Q: The target is a type VI secretion protein from Alcaligenaceae: MKQPVRISFVFLFAALAACTSAPSPQAADALQQVRDEYAASQFGAVARTVATSDALATAPTPMRVEALKLQAFSYCVIGYRQLCEDSFARILQLQPSFELAPNETGHPQWGPAFRSAKAAQVH

The starting nanobody, numbered sequentially along its chain, is: DVQLVESGGGVVQPGGSLRLSCVASGYPINRFVLGWYRQAPGKEREKVAHIFFGDDTDYADSAKGRFTISRDESKNTVYLQMNSLRPEDTAAYYCRAAELTARIGYWGQGTLVTVSS

Co-folded model of the target and the binder:
């Protein structure tokens, strides 16, 4: 008669898996470590963690961009202007439309570095 | 292309010392986070130490107080001084150079360290 229902909620597991761009646990942990290091003003550690994390290097673009932004900020704050610009250039390769947030653009160190990286992008 | 060549591995008794060297070619080492990793038989590769420019260093808990990472930019070389060696330090040791802007890095071929009596 009516056996309609046996539907496919086993496919909720497929829906979990269908977030195929979902970050690995290792990438999520690495990004959280970067955030914690940045909040603690451990700028050398931020830069090192971002550079050496294979999980972040292959993470979804939003996570890579956040990690690289915190790395750029850290490089600029500790006086490595060229590395700061290089980190922004890497962001712009991943996401050409990237902009600093309004409360970030005016910073005396990374504001100018971002504008330099953006100007080099158009060539 | 960047190439990394390790040397200085060998057989040593417990409590002994070794100094590993890694010579880089193809790019100046001051453009990398440099590190040493190791892999014992049947185990996952693990970090031993990193060095960043400005002599910012980071050590695994198992290495702290016994191992020292250092570099000589004029020789394009990174070192691992290993003191007070223990049998559990037996592993293949790998040099790594990670680009400062978050790319997958470069690996050496490895050098074997055996600590046994």
């Amino acid at each position: 008669m009516k056996q309609p229902v046996r539907i496919s909620f086993v496919f909720l597991f497929a829906a979990l898996a269908a977030c195929t761009s979902a970050p690995s646990p290792q990438a999520a942990d690495a990004l959280q470590q970067v955030r914690d290091e940045y909040a603690a003003s451990q700028f050398g550690a931020v830069a090192r963690t971002v550079a050496t994390s294979d999980a972040l290097a292959t993470a979804p673009t939003p996570m890579r961009v956040e990690a690289l932004k915190l790395q750029a900020f850290s490089y600029c704050v500790i006086g490595y202007r060229q590395l700061c610009e290089d980190s922004f250039a890497r962001i712009l390769q991943l996401q050409p439309s990237f902009e600093l947030a309004p409360n970030e653009t005016g910073h005396p160190q990374w504001g100018p570095a971002f504008r330099s990286a953006k100007a080099a992008q158009v060539h | 292309d960047v190439q990394l060549v390790e040397s200085g591995g060998g057989v040593v008794q417990p409590g002994g010392s070794l100094r590993l060297s890694c010579v880089a070619s193809g790019y100046p080492i001051n453009r990398f986070v440099l590190g040493w990793y190791r892999q014992a038989p049947g185990k996952e590769r693990e970090k031993v130490a990193h060095i960043f420019f400005g002599d910012d260093t980071d050590y695994a808990d198992s290495a702290k107080g016994r191992f020292t990472i250092s570099r000589d930019e004029s020789k394009n070389t990174v070192y691992l001084q290993m003191n007070s060696l223990r049998p559990e330090d037996t592993a293949a040791y790998y040099c790594r150079a990670a680009e400062l802007t978050a790319r997958i890095g470069y690996w050496g071929q490895g050098t074997l360290v055996t600590v046994s009596s």

A: All structures and effects here are computed predictions, with no binding measured.

Q: In the binder's CDR3, R96 forms a salt bridge with target D54 and a hydrogen bond to the target backbone at T52. What happens to binding in the R96S variant?

A: It likely drops sharply, and no reliable binding pose emerges. Serine is uncharged and probably too short to replace either interaction.

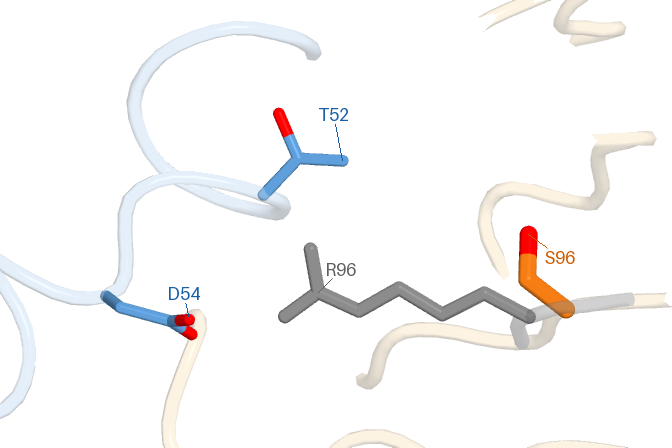
R96S near target T52 and D54, with the old side chain gray, the new one orange and target residues blue. Throughout, dashed lines are the polar contacts of just the one model drawn; a bond that most other predictions lack is treated as absent in the text.

Q: Binder A102 rests against target V50. Would an A102S variant lose grip?

A: Yes, its predicted grip loosens, and its placement becomes uncertain. A hydroxyl may be unwelcome against that nonpolar valine.

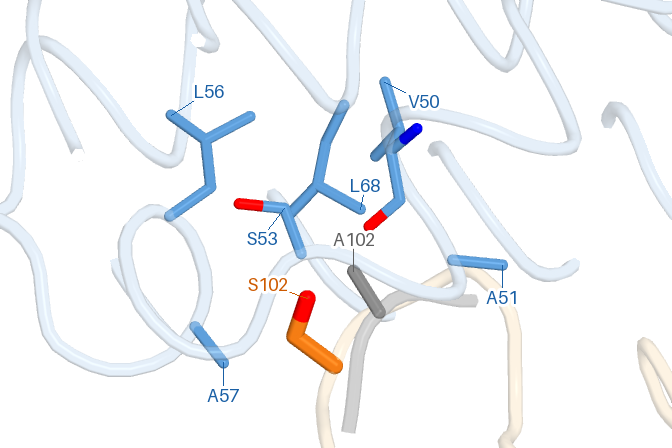
A102S overlaid on the lead's pose, near target V50, L56 and L68.

Q: R96N puts an amide in the position that reaches target T52 and D54. Does it outperform the current lead?

A: No, it is predicted to underperform badly, with no clear pose. Asparagine, like serine, can hydrogen-bond, so arginine's length and charge seem to matter.

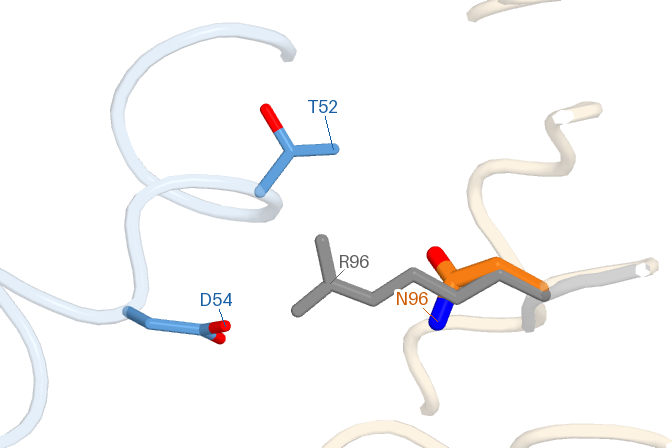
R96N overlaid on the lead's pose, near target T52 and D54.

Q: G54 in CDR2 has no consistent target contact. How does G54F affect binding strength?

A: Predicted strength is about the same. The ring meets target Y80, apparently to little benefit, and the mutation is not kept.

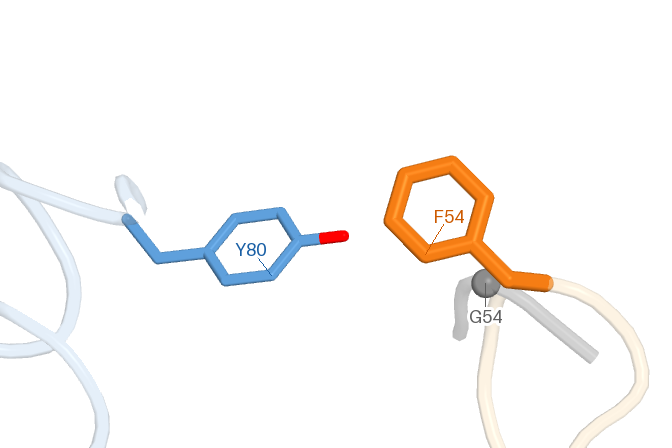
G54F beside target Y80.

Q: Consider D58Y, where the CDR2 aspartate lies against target R48. Does it raise, lower or preserve binding?

A: It lowers predicted binding and leaves the pose unresolved. A negative charge probably suits that arginine better than a bulky ring does.

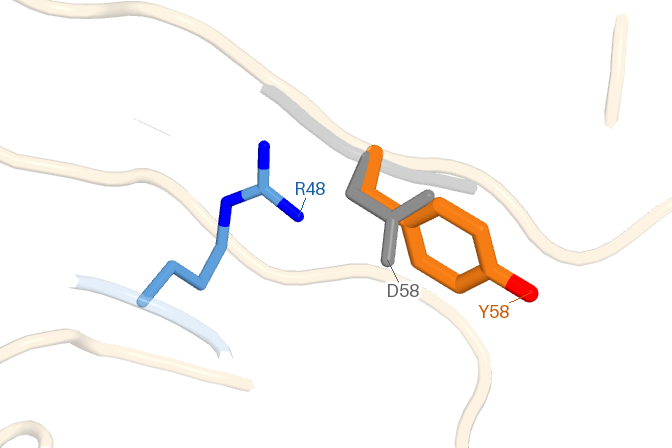
D58Y overlaid on the lead's pose, beside target R48.

Q: Binder F53 touches target Y75, Y80 and L83. If the current lead acquires F53D/G54D/D58Y, which way would binding move?

A: Far downward, most likely, with no dependable pose. Putting charge against a hydrophobic patch could be costly, but D58Y already hurts alone, and the effects can't be separated.

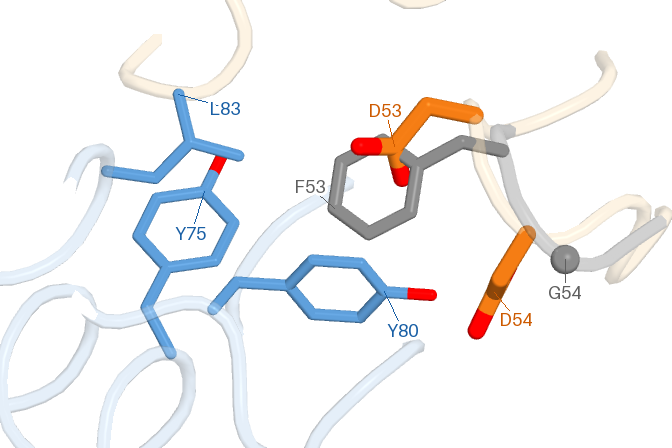
F53D and G54D overlaid on the lead's pose, near target Y75, Y80 and L83.

Q: R103 in CDR3 sits against target R90, another positive charge. What happens to binding with R103F?

A: It likely rises greatly, and this variant becomes the current lead. F103 nestles among target V50, L56, A57, R64 and L68. Binder T101 also gains target L83, while binder A102 loses target V50. The benefit plausibly comes from relieving repulsion and burying a ring in a mostly hydrophobic pocket between helices.

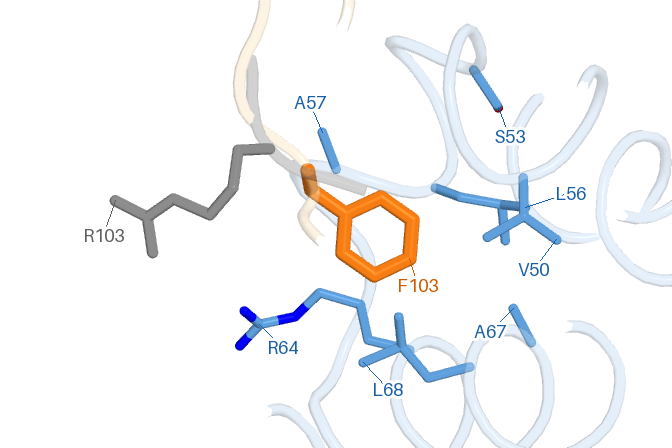
R103F among target V50, L56, A57, R64 and L68.

Q: Binder V33 in CDR1 contacts target R48 and T52, T101 contacts target L83 and D86, and A102 grazes target A51 and R90. Would V33Q/T101V/A102I lose grip?

A: Yes, its modelled grip loosens greatly, and it has no settled position. Larger side chains at 33 and 102 may crowd the interface, though no single mutation can be blamed.

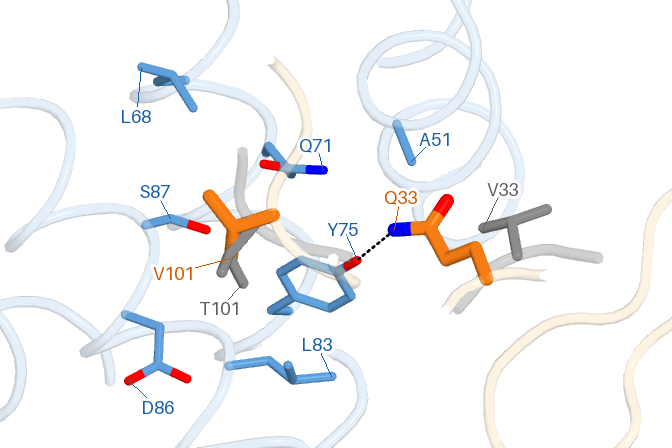
T101V and V33Q with target A51, L83 and D86.

Q: E99 in CDR3 only brushes target A51. Does E99S outperform the current lead?

A: No, it is predicted to bind less well. Serine brushes the same residue, so the contacts don't explain the decline.

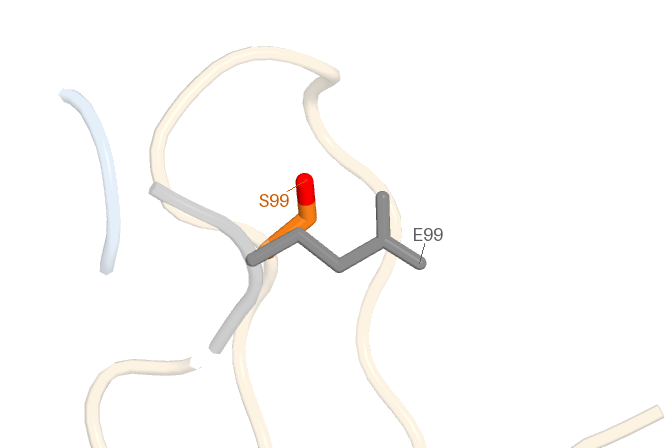
E99S, with no target residue near enough to draw.

Q: Binder L100 leans on target L83, and its backbone hydrogen-bonds to target Q71 and Y75. What is the impact of L100W?

A: Computed binding strength decreases sharply. Tryptophan keeps those contacts, but binder V33 slips off target R48, and binder R96 and A98 lose their packing against target T52. The large ring may pry the neighboring interface apart.

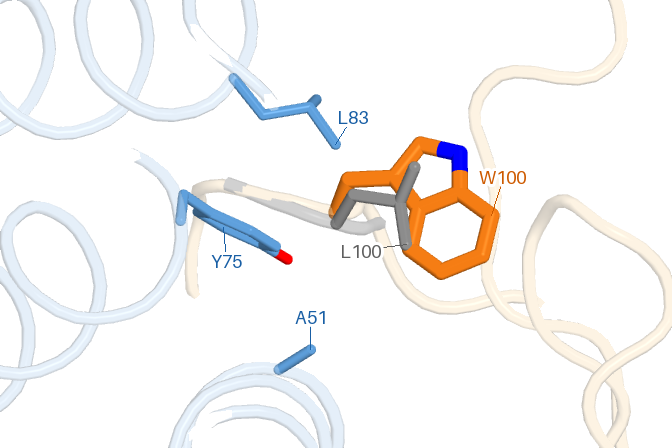
L100W near target A51, Y75 and L83.

Q: Consider H50L, at a CDR2 residue touching target T52. Does it raise, lower or preserve binding?

A: It roughly preserves predicted binding. Leucine only skims target R48 and T52, suggesting that close contact here is dispensable. The current lead keeps H50.

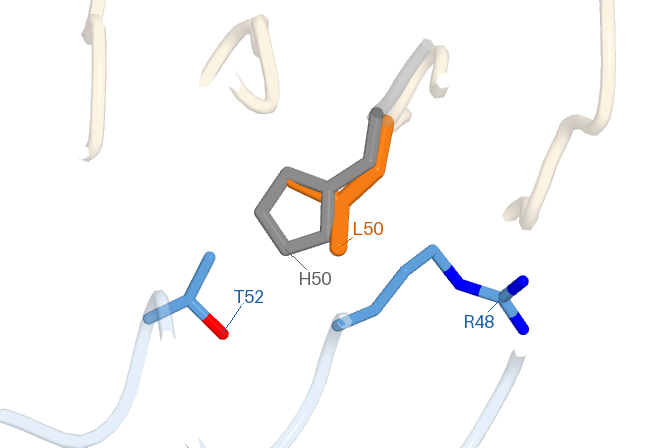
H50L near target R48 and T52.

Q: Binder F53 and L100 both meet target Y75 and L83, and F103 fills the pocket around target L56. Which way would F53L/L100Y/F103I move binding?

A: Steeply downward, most likely. L53 and Y100 keep their partners, but I103 reaches only target L56 and A57. Binder V33 also loses target R48, and A98 loses target T52. An underfilled pocket and extra bulk at 100 may both contribute.

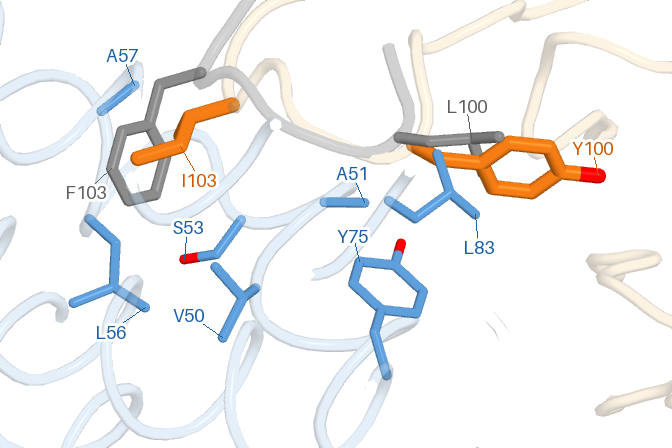
F103I and L100Y with target L56, A57, Y75 and L83.

Q: F52 in CDR2 covers target G44, A47, R48 and Y75. What happens with F52I/L100F/F103W, which also alters those same CDR3 sites?

A: Binding likely falls a long way. I52 retains only target R48, although F100 keeps its contacts and W103 keeps the pocket, adding a hydrogen bond to target V50's backbone. A ring at 100 is again a suspect, but this variant doesn't isolate it.

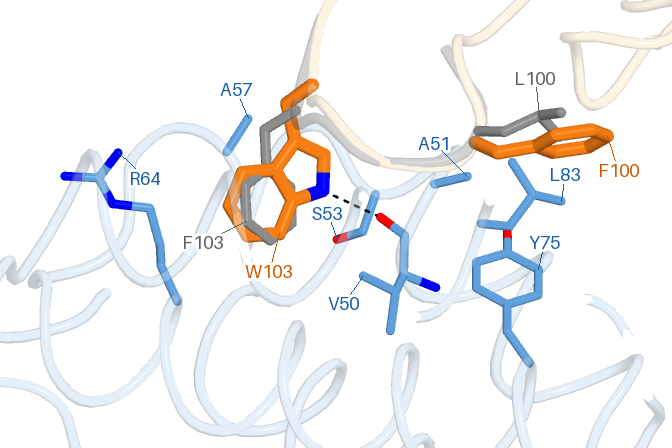
F103W and L100F with target V50, R64, Y75 and L83.

Q: F52I/E99S/A102E replaces that same CDR2 ring, plus residues in faint contact with target A51 and, for A102, R90. Would it lose grip?

A: No, its predicted grip tightens greatly, and all three mutations enter the current lead. I52 touches target G44 and R48, S99 still grazes target A51, and E102 lies against target R90. Binder V33 and A98 gain target A51, and F53 gains target I78. Glutamate may complement the arginine's charge, though no salt bridge is modelled. E99S hurts alone, so the credit belongs to the combination.

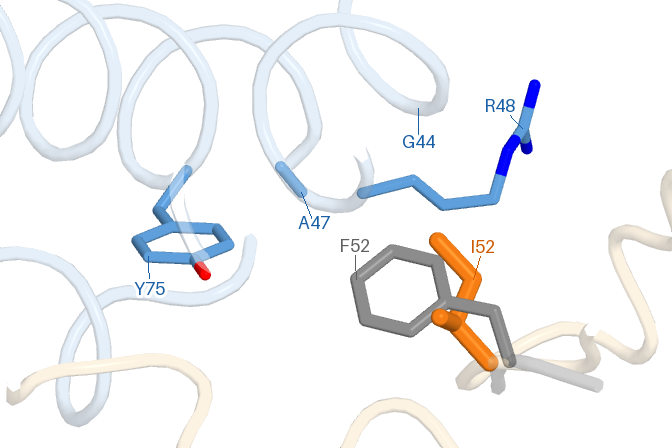
F52I near target G44, A47, R48 and Y75.

Q: D56 in CDR2 forms a salt bridge with target R48. Does D56E outperform the current lead?

A: No, they are predicted to perform alike, and D56 stays. Glutamate keeps the bridge, and binder F53 picks up target A47. Either acid seems adequate.

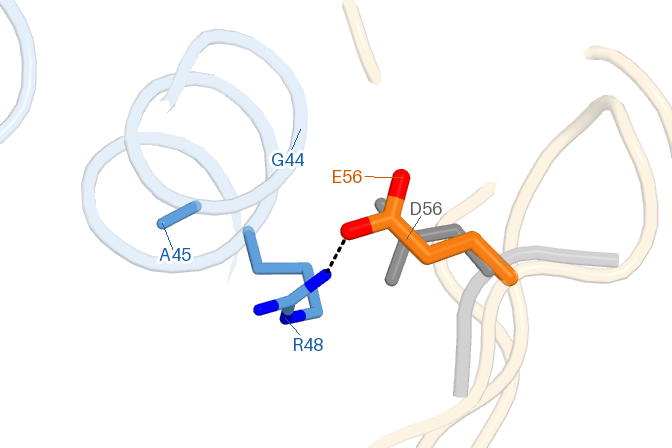
D56E near target G44, A45 and R48.

Q: R31 in CDR1 has a salt bridge to target D86, A98 touches target A51 and T52, and L100 engages target Q71, Y75 and L83. What is the impact of R31F/A98P/L100R?

A: Expected binding strength decreases steeply, with no trustworthy pose. Removing the bridge, constraining the loop with proline and placing charge at a nonpolar site could each contribute.

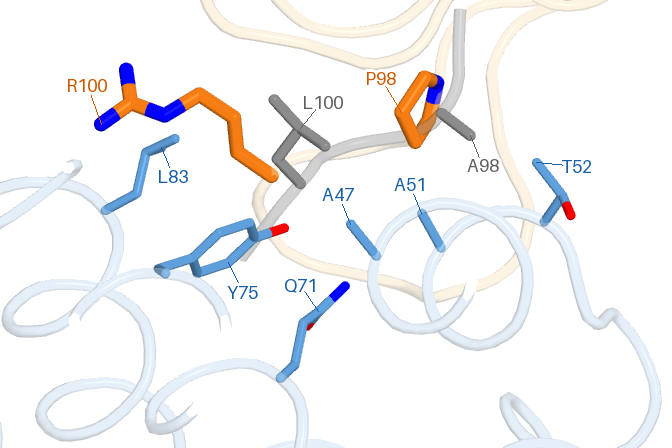
L100R and A98P overlaid on the lead's pose, near target A51, T52, Y75 and L83.

Q: Consider R31Y/I52M/R96N, replacing the arginines paired with target D86 and D54 and the isoleucine on target G44 and R48. Does it raise, lower or preserve binding?

A: It lowers predicted binding. Y31 meets target L83 and M52 adds target A47, but N96 has no lasting contact and binder V33 loses target A51. The new packing probably can't repay the lost salt bridges.

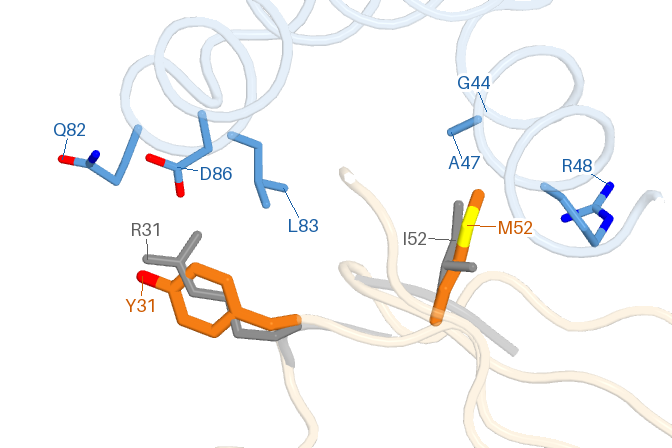
I52M and R31Y with target G44, A47, R48, L83 and D86.

Q: Binder S99 skims target A51, L100 sits on target Y75 and L83, and T101 on target L83 and D86. Where would S99P/L100Y/T101L take binding?

A: Far downward, most likely, and the pose is uncertain. Proline and the bulkier side chains may together distort this stretch of CDR3.

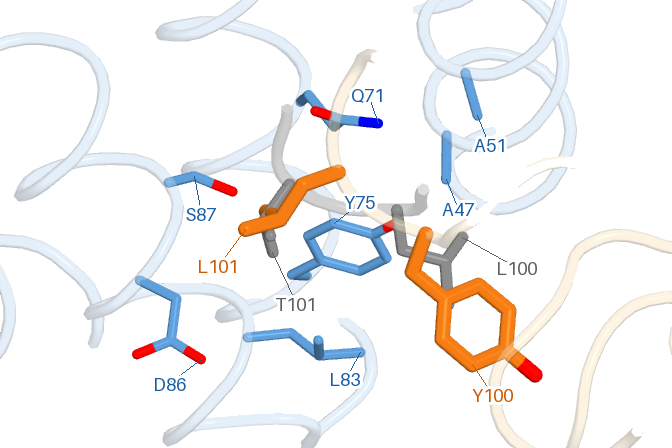
T101L and L100Y near target Q71, Y75, L83 and D86.

Q: Binder F53 contacts target Y75, I78, Y80 and L83, S99 is just within reach of target A51, and F103 occupies its pocket. What happens with F53L/S99I/F103R?

A: Binding likely goes down heavily, with no convincing pose. Undoing the favorable R103F is a plausible cause, though the other mutations may add to it.

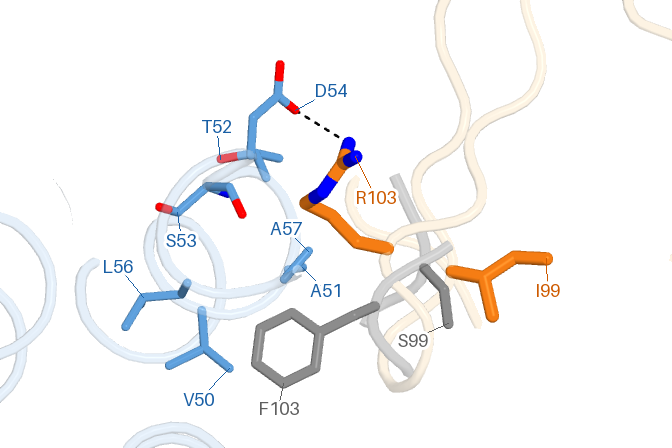
F103R and S99I overlaid on the lead's pose, near target V50, A51, L56 and A57.

Q: Which design is best overall?

A: The one carrying F52I/E99S/A102E/R103F, with a confidently modelled interface and far better predicted binding than the start: DVQLVESGGGVVQPGGSLRLSCVASGYPINRFVLGWYRQAPGKEREKVAHIIFGDDTDYADSAKGRFTISRDESKNTVYLQMNSLRPEDTAAYYCRAASLTEFIGYWGQGTLVTVSS

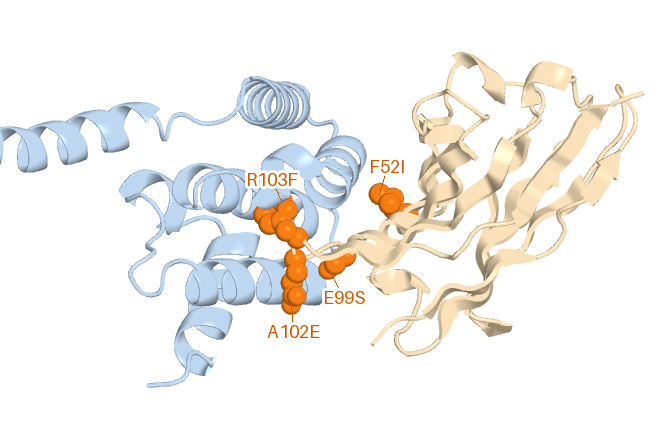
The final complex, with the target pale blue, the binder pale orange and side chains that differ from the start as orange spheres.

Q: What does this target want from a binder?

A: The predictions favor hydrophobic packing against its helices, supported by matched charges. In CDR3, that means phenylalanine at 103 for the pocket around target V50, L56 and L68, and leucine at 100, with its backbone bonded to target Q71 and Y75. In CDR2, F53 covers the patch around target Y75 and Y80.

Among the charges, arginine at 96, facing target D54, has the clearest support. The best design also sets R31 against target D86 and acids at 56 and 58 by target R48. Its E102, beside target R90, is supported only together with I52 and S99.

The predictions disfavor short neutral residues at 96, tyrosine at 58, aromatic bulk at 100, and a positive charge at 103 near target R90. An added contact, as with G54F, need not improve predicted binding.